The binder covers a patch of a DUF4325 domain-containing protein from Companilactobacillus where loops meet neighbouring helices. The patch mixes small hydrophobic side chains and threonines with a tyrosine, a lysine and an arginine.

Target sequence: MKKIVIQKVINNSLAVNTEQGKMVFTVINEALNHGEKITIDFTGLSTITTAFLNLSIGRLYQMNTQEELKERINVDLSTLSLYQQEKLQRVIDNVKVKIDDEKLNEG

Starting binder: MDKLLEELLDALAAIVGEKDVKEILEKNPEFARLISELVRGIKTGTDATTTAAKIFRYLYKNFGPDAADDFLAIFLSLREERRRRRQ

Predicted complex (target, then binder):
Amino acid sequence: MKKIVIQKVINNSLAVNTEQGKMVFTVINEALNHGEKITIDFTGLSTITTAFLNLSIGRLYQMNTQEELKERINVDLSTLSLYQQEKLQRVIDNVKVKIDDEKLNEG
Amino acid sequence: MDKLLEELLDALAAIVGEKDVKEILEKNPEFARLISELVRGIKTGTDATTTAAKIFRYLYKNFGPDAADDFLAIFLSLREERRRRRQ
Repeated sequence: MKKIVIQKVINNSLAVNTEQGKMVFTVINEALNHGEKITIDFTGLSTITTAFLNLSIGRLYQMNTQEELKERINVDLSTLSLYQQEKLQRVIDNVKVKIDDEKLNEG
Repeated sequence: MDKLLEELLDALAAIVGEKDVKEILEKNPEFARLISELVRGIKTGTDATTTAAKIFRYLYKNFGPDAADDFLAIFLSLREERRRRRQ
């Protein structure tokens, strides 16, 4: 199991911009491509925006099913406040809604 | 460019899209003034709550609740840092 500490990837306590989102996505995606199981650790972040989460975590769910990611990715919830946990859950849920809308429009 | 302003604009660019931030600032002088006023208020320790509320409402109306919430989180973080430095 590989632990990915977001604060150390972006070298910043504010996880808020596009470059940071791309960096974190790349690190996670490369680990997944190598068949690794990972734990995502949010220790040391004072601010986490929905925009950042969409570009880093949400993007993974756009490219993979939740079933595939469930066995490979563990989010360390103890490193997130309840507010931040809710924000992350909304990011993941919104990806699912977009996929369902696309299937409906095709039908 | 002021480092605080740059950091705020980089975060806003992620929230609303890079082209949209530049276009917003160029075509909305009042929004640009509000951003400048916010940065000045944070740096000087002046109460910037009214300014932040106007920016929040603009983002909520034009880009939705997640965009406004992201901005609020950034503003509160910056304000808390300044408050602690004065304690």

Every structure and outcome here comes from computer prediction, and no binding was measured. Each variant is made from, and compared with, the current lead, which at first is the starting binder.

What do the binder swaps A14T, D66Y and D70L do together? A14, in helix 1, lies against target N17. In helix 5, D66 rests on target T50, while D70 contacts T49 and T50 and hydrogen-bonds to T50 and the backbone of T50 and A51.

Prediction: The variant is predicted to bind far more weakly, with no reliable placement on the target. Leucine cannot make the hydrogen bonds of D70, a plausible cause, though the other swaps may share the blame.

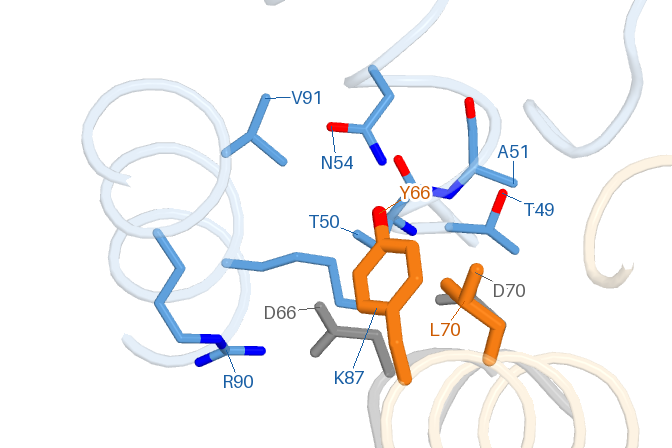
D70L and D66Y overlaid on the earlier pose near target T49, T50 and A51, with old side chains gray, new ones orange and target residues blue. Dashes in these pictures mark polar contacts in a single prediction; only those that persist from model to model count as bonds in the text.

How does I74V fare alone? Binder I74, in helix 5, sits against target V16 and T49.

Prediction: Tighter binding is expected, and this becomes the current lead. V74 keeps V16 but gives up T49, and binder S77 gains contact with target L14. The shorter, still hydrophobic side chain may let the helix settle against the loop.

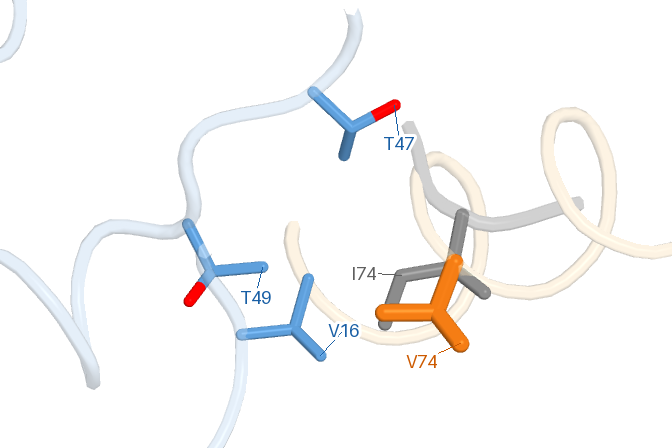
I74V beside target V16, T47 and T49.

What follows from E7Q, D10Y and D70E? In helix 1, binder E7 has no lasting contact and D10 grazes target N17. D70 bonds to target T50 and A51.

Prediction: Modelled binding is much weaker, and no dependable pose emerges. Glutamate keeps the charge but may reach too far for the backbone hydrogen bonds. Its effect cannot be separated from the helix 1 swaps.

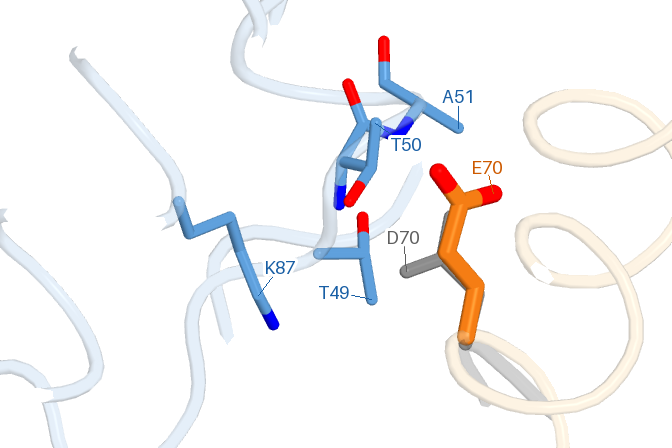
D70E on the earlier pose, near target T49, T50, A51 and K87.

What happens with S77F? Binder S77, in helix 5, touches target L14 and hydrogen-bonds to T47.

Prediction: This swap alone is predicted to weaken binding greatly. F77 lies against target L14 and S46, but the bond to T47 is gone. The site seems to suit a small hydroxyl-bearing side chain better than a bulky ring.

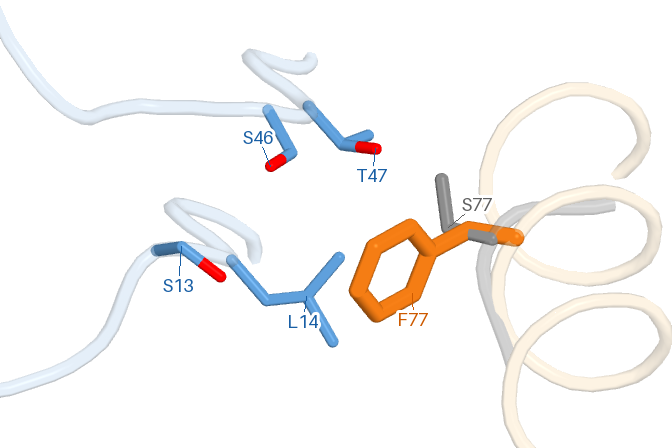
S77F with target S13, L14, S46 and T47.

How does the binder respond to A13D, D69E and A73Q? A13, in helix 1, brushes target T18. In the current lead's helix 5, D69 only skims target Y83, and A73 skims T47.

Prediction: The variant is predicted to bind more tightly, and all three swaps carry forward. E69 rests against target Y83, hydrogen-bonds to it and forms a salt bridge with K87. D13 has no stable contact, Q73 still skims T47, and binder D70 loses a hydrogen bond to T50 while keeping those to the backbone. Glutamate's extra reach is the likeliest benefit, though it is not tested alone.

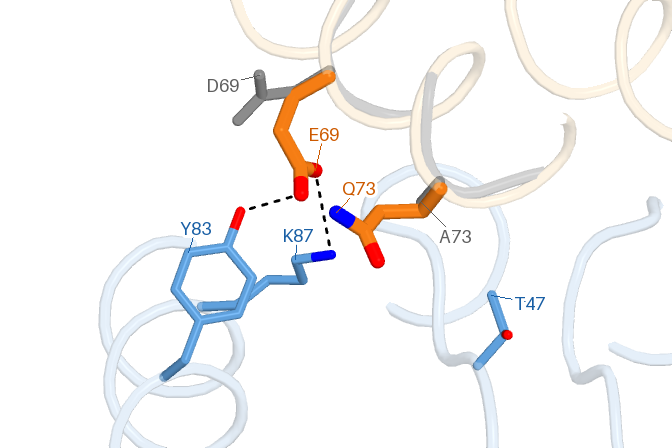
D69E and A73Q facing target T47, Y83 and K87.

What comes of A14V, E69Y and V74Y? Binder A14 meets target N17, E69 engages Y83 and K87, and V74 rests on V16.

Prediction: Computed binding is far weaker, without a trustworthy pose. Tyrosine at 69 cannot form a salt bridge, and the larger side chains at 14 and 74 may crowd the target loop.

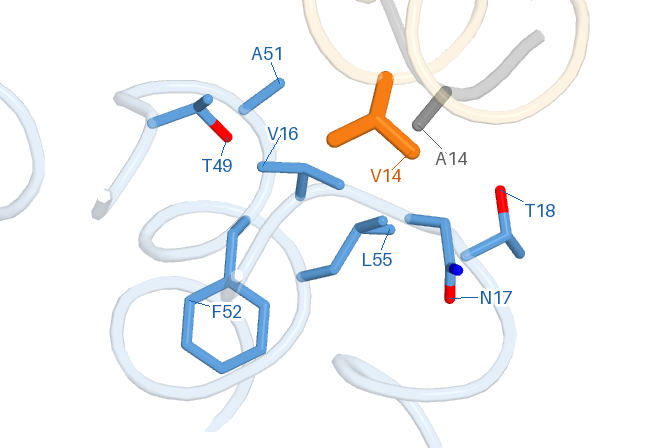
A14V near target V16, N17, T18 and A51.

And E69Q, Q73R and V74N? Binder E69 pairs with target Y83 and K87, Q73 lightly touches T47, and V74 contacts V16.

Prediction: The model finds no convincing complex and expects much weaker binding. The swaps remove a negative charge, add a positive one near target K87 and make a hydrophobic contact polar. Any of these could matter.

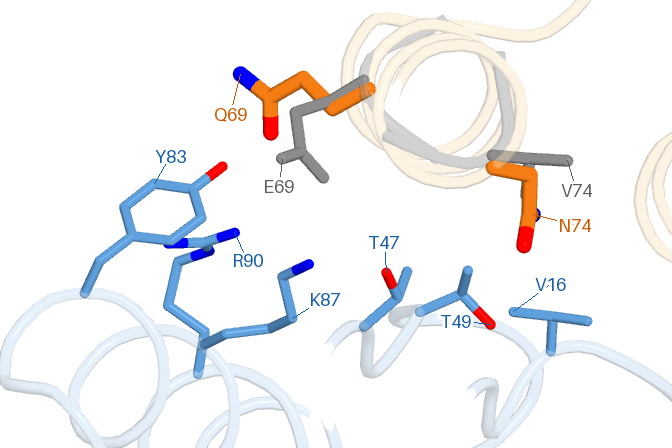
E69Q and V74N on the earlier pose, with target V16, Y83 and K87.

What is the effect of D10L, D66S and S77M? Binder D10 grazes target N17, D66 now both touches T50 and forms a salt bridge with R90, and S77 contacts L14 and bonds to T47.

Prediction: Binding is predicted to be far weaker, and the binder's position is uncertain. Methionine lacks the serine hydroxyl, as phenylalanine does, and losing the charge at 66 may add to the cost.

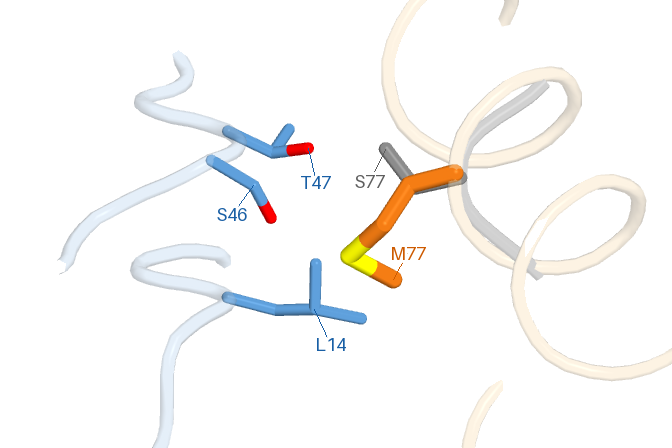
S77M on the earlier pose, beside target L14, S46 and T47.

Where do M1S, Q73L and E81Q take the design? Binder M1, at the chain's tip, makes no regular contact. In helix 5, Q73 brushes target T47, and E81 brushes S13 and L14.

Prediction: The model expects tighter binding, so this is now the current lead. S1 still has no steady partner, Q81 skims only target L14, and L73 lightly touches T47, I48, Y83 and K87. Leucine may loosely fill the space between them, but such faint contacts do not clearly explain the gain.

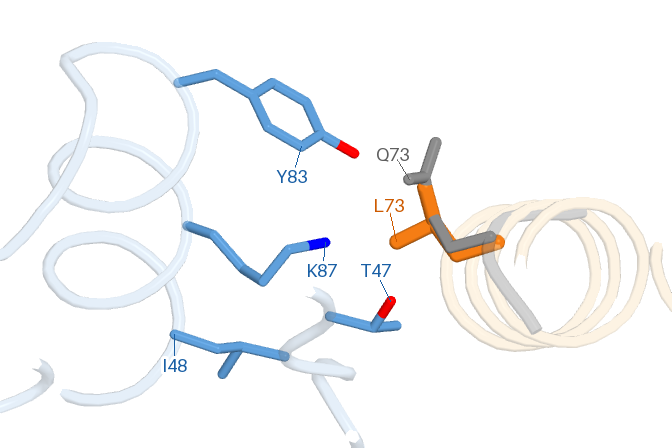
Q73L among target T47, I48, Y83 and K87.

What about D13N, A14H and L73H? Binder D13 grazes target T18, A14 now lies against both N17 and T18, and L73 skims T47, I48, Y83 and K87.

Prediction: Much weaker binding is computed, with no settled pose. Histidine may be too large for the close approach at 14, though the three effects cannot be told apart.

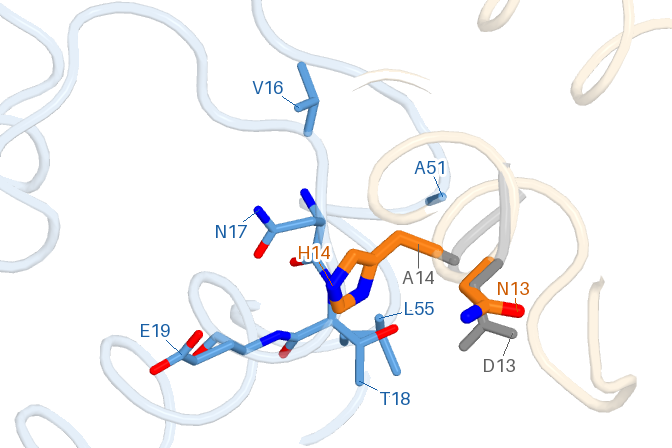
A14H and D13N on the earlier pose, near target V16, N17 and T18.

How do E69Q, L73F and S77W play out? Binder E69 bonds to target Y83, and its salt bridges now include R90 as well as K87. L73 brushes the residues around target T47 and Y83, while S77 touches L14 and bonds to T47.

Prediction: This combination is predicted to bind far more weakly and cannot be placed reliably. Losing the acid at 69 and the hydroxyl at 77 probably both hurt, and the added rings may crowd the interface.

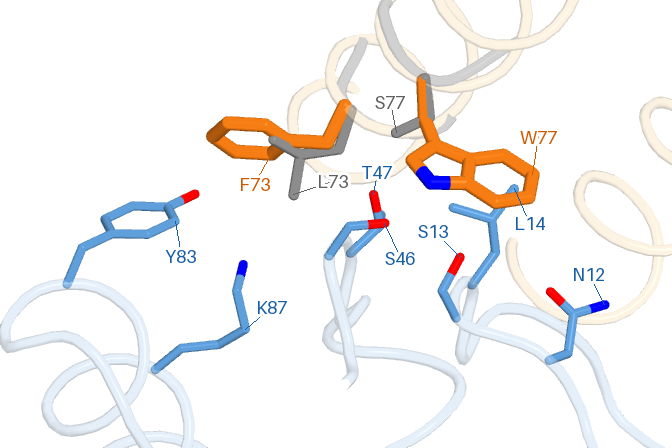
S77W and L73F on the earlier pose, near target L14, T47, Y83 and K87.

What does E69K do by itself? Binder E69 contacts target Y83, K87 and R90.

Prediction: The charge reversal is expected to weaken binding sharply. The binder adopts a different pose, in which K69 has no consistent target contact. Repulsion from K87 and R90 is the likely reason, and this is the clearest evidence for an acid here.

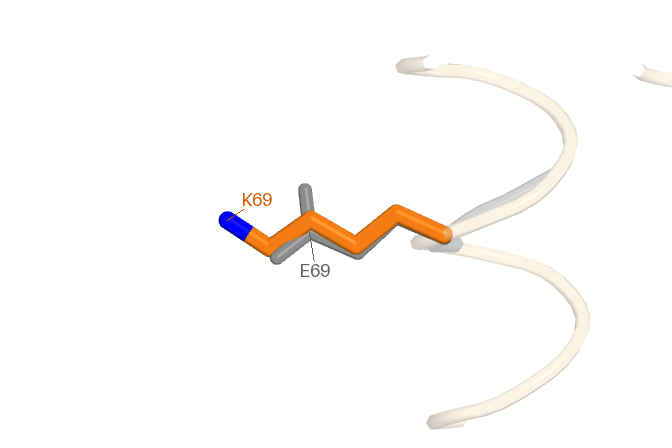
E69K with the old binder laid onto the new pose and no target residue near enough to draw.

What results from I15L, D66L and L78E? Binder I15, in helix 1, grazes target A51. In helix 5, D66 rests on T50 and L78 grazes L14.

Prediction: Predicted binding is far weaker, and no credible pose appears. Leucine at 66 removes an acid near target R90, while glutamate at 78 puts charge beside hydrophobic L14. Either might be responsible, as might I15L.

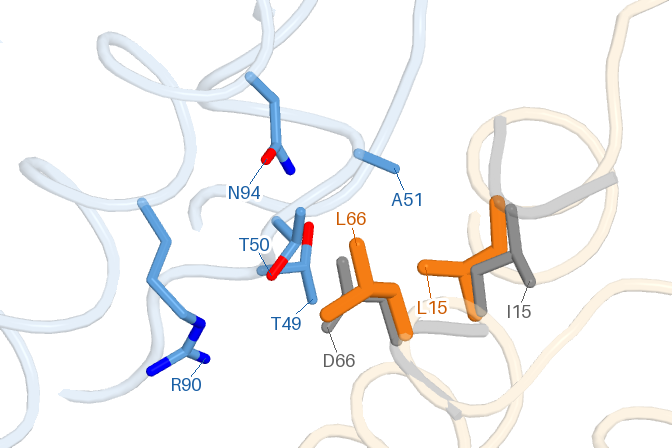
D66L and I15L on the earlier pose, near target T50, A51 and R90.

How does the design take A14G, D66E and D70I? Binder A14 contacts target N17 and T18, D66 touches T50, and D70 sits on T49 and T50, bonding to the backbone of T50 and A51.

Prediction: The variant is modelled as binding much more weakly, with its placement unresolved. Isoleucine cannot accept those hydrogen bonds, and glycine may loosen helix 1. D66E cannot be judged separately.

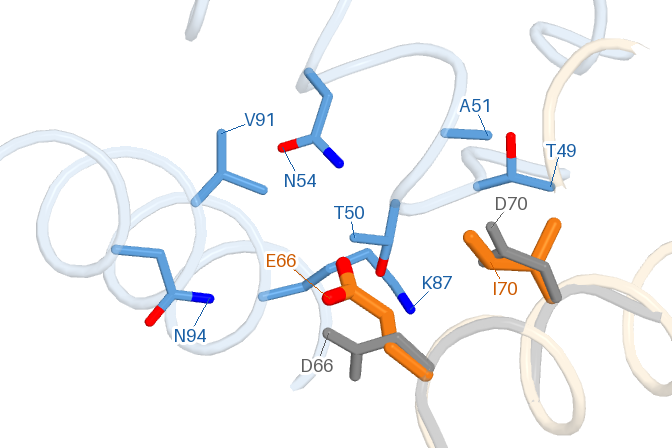
D70I and D66E on the earlier pose, near target T49, T50 and A51.

What do E69L, L73V and Q81V bring? Binder E69 engages target Y83, K87 and R90, L73 skims T47 and its neighbours, and Q81 skims L14.

Prediction: Far weaker binding is expected. The pose shifts, and none of the new side chains holds a contact. Binder A14 also leaves target T18, and D66 leaves T50. Losing the salt bridges at 69 plausibly lets the binder slip, though that swap is not isolated.

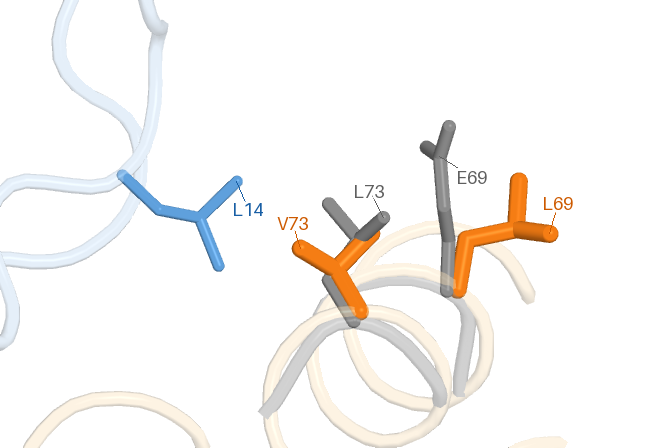
E69L and L73V with the old binder laid onto the new pose, and target L14.

What changes with D13E, A14V and E69D? Binder D13 brushes target T18, A14 lies on N17 and T18, and E69 reaches Y83, K87 and R90.

Prediction: Binding is computed to be much weaker, with no dependable pose. The starting binder docks with aspartate at 69, so its shorter reach is unlikely to be the whole explanation. Crowding by the branched valine at 14 may contribute.

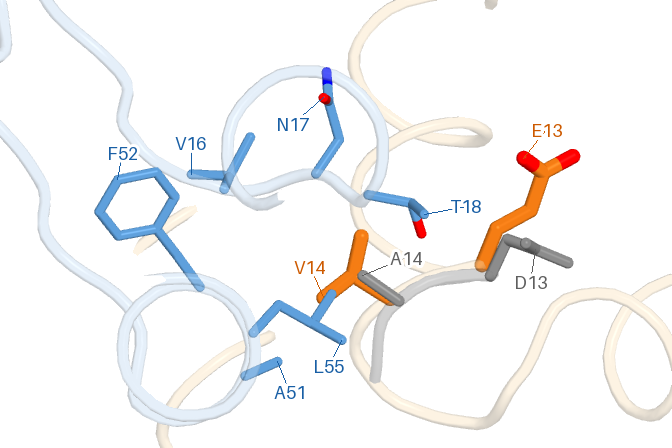
A14V and D13E near target V16, N17 and T18.

The best design overall carries M1S, A13D, D69E, A73L, I74V and E81Q. It is predicted to bind far more tightly than the starting binder, and its interface is modelled with confidence.

Final binder: SDKLLEELLDALDAIVGEKDVKEILEKNPEFARLISELVRGIKTGTDATTTAAKIFRYLYKNFGPDAAEDFLLVFLSLREQRRRRRQ

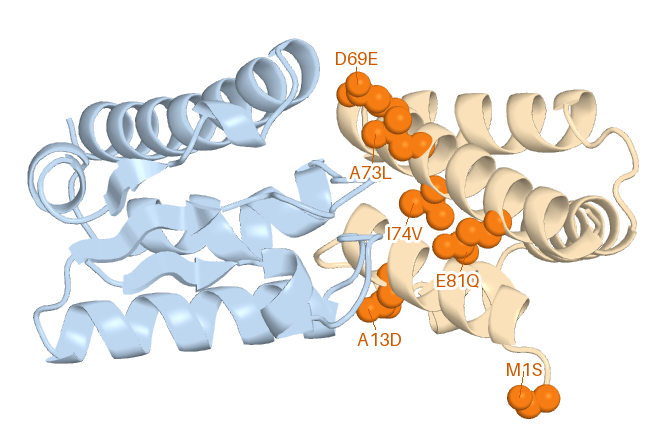
The final complex, with the target pale blue, the binder pale orange and side chains that differ from the start as orange spheres.

For this target, the predictions favor an interface carried by binder helix 5. Position 69 wants an acid, preferably glutamate, facing target Y83, K87 and R90. Aspartate suits 70, where it bonds to the backbone of target T50 and A51, and 66, against T50. Valine at 74 suits target V16, and serine at 77 touches L14 while bonding to T47. Leucine at 73 is compatible, though its contacts are faint. From helix 1, D10 meets target N17, and the small A11 and A14 lie against V16, N17 and T18.

The predictions argue most directly against a positive charge at 69 and a bulky ring at 77. They also disfavor replacing A14, D66 or D70, or making 74 large or polar, although that evidence comes only from variants with several swaps at once.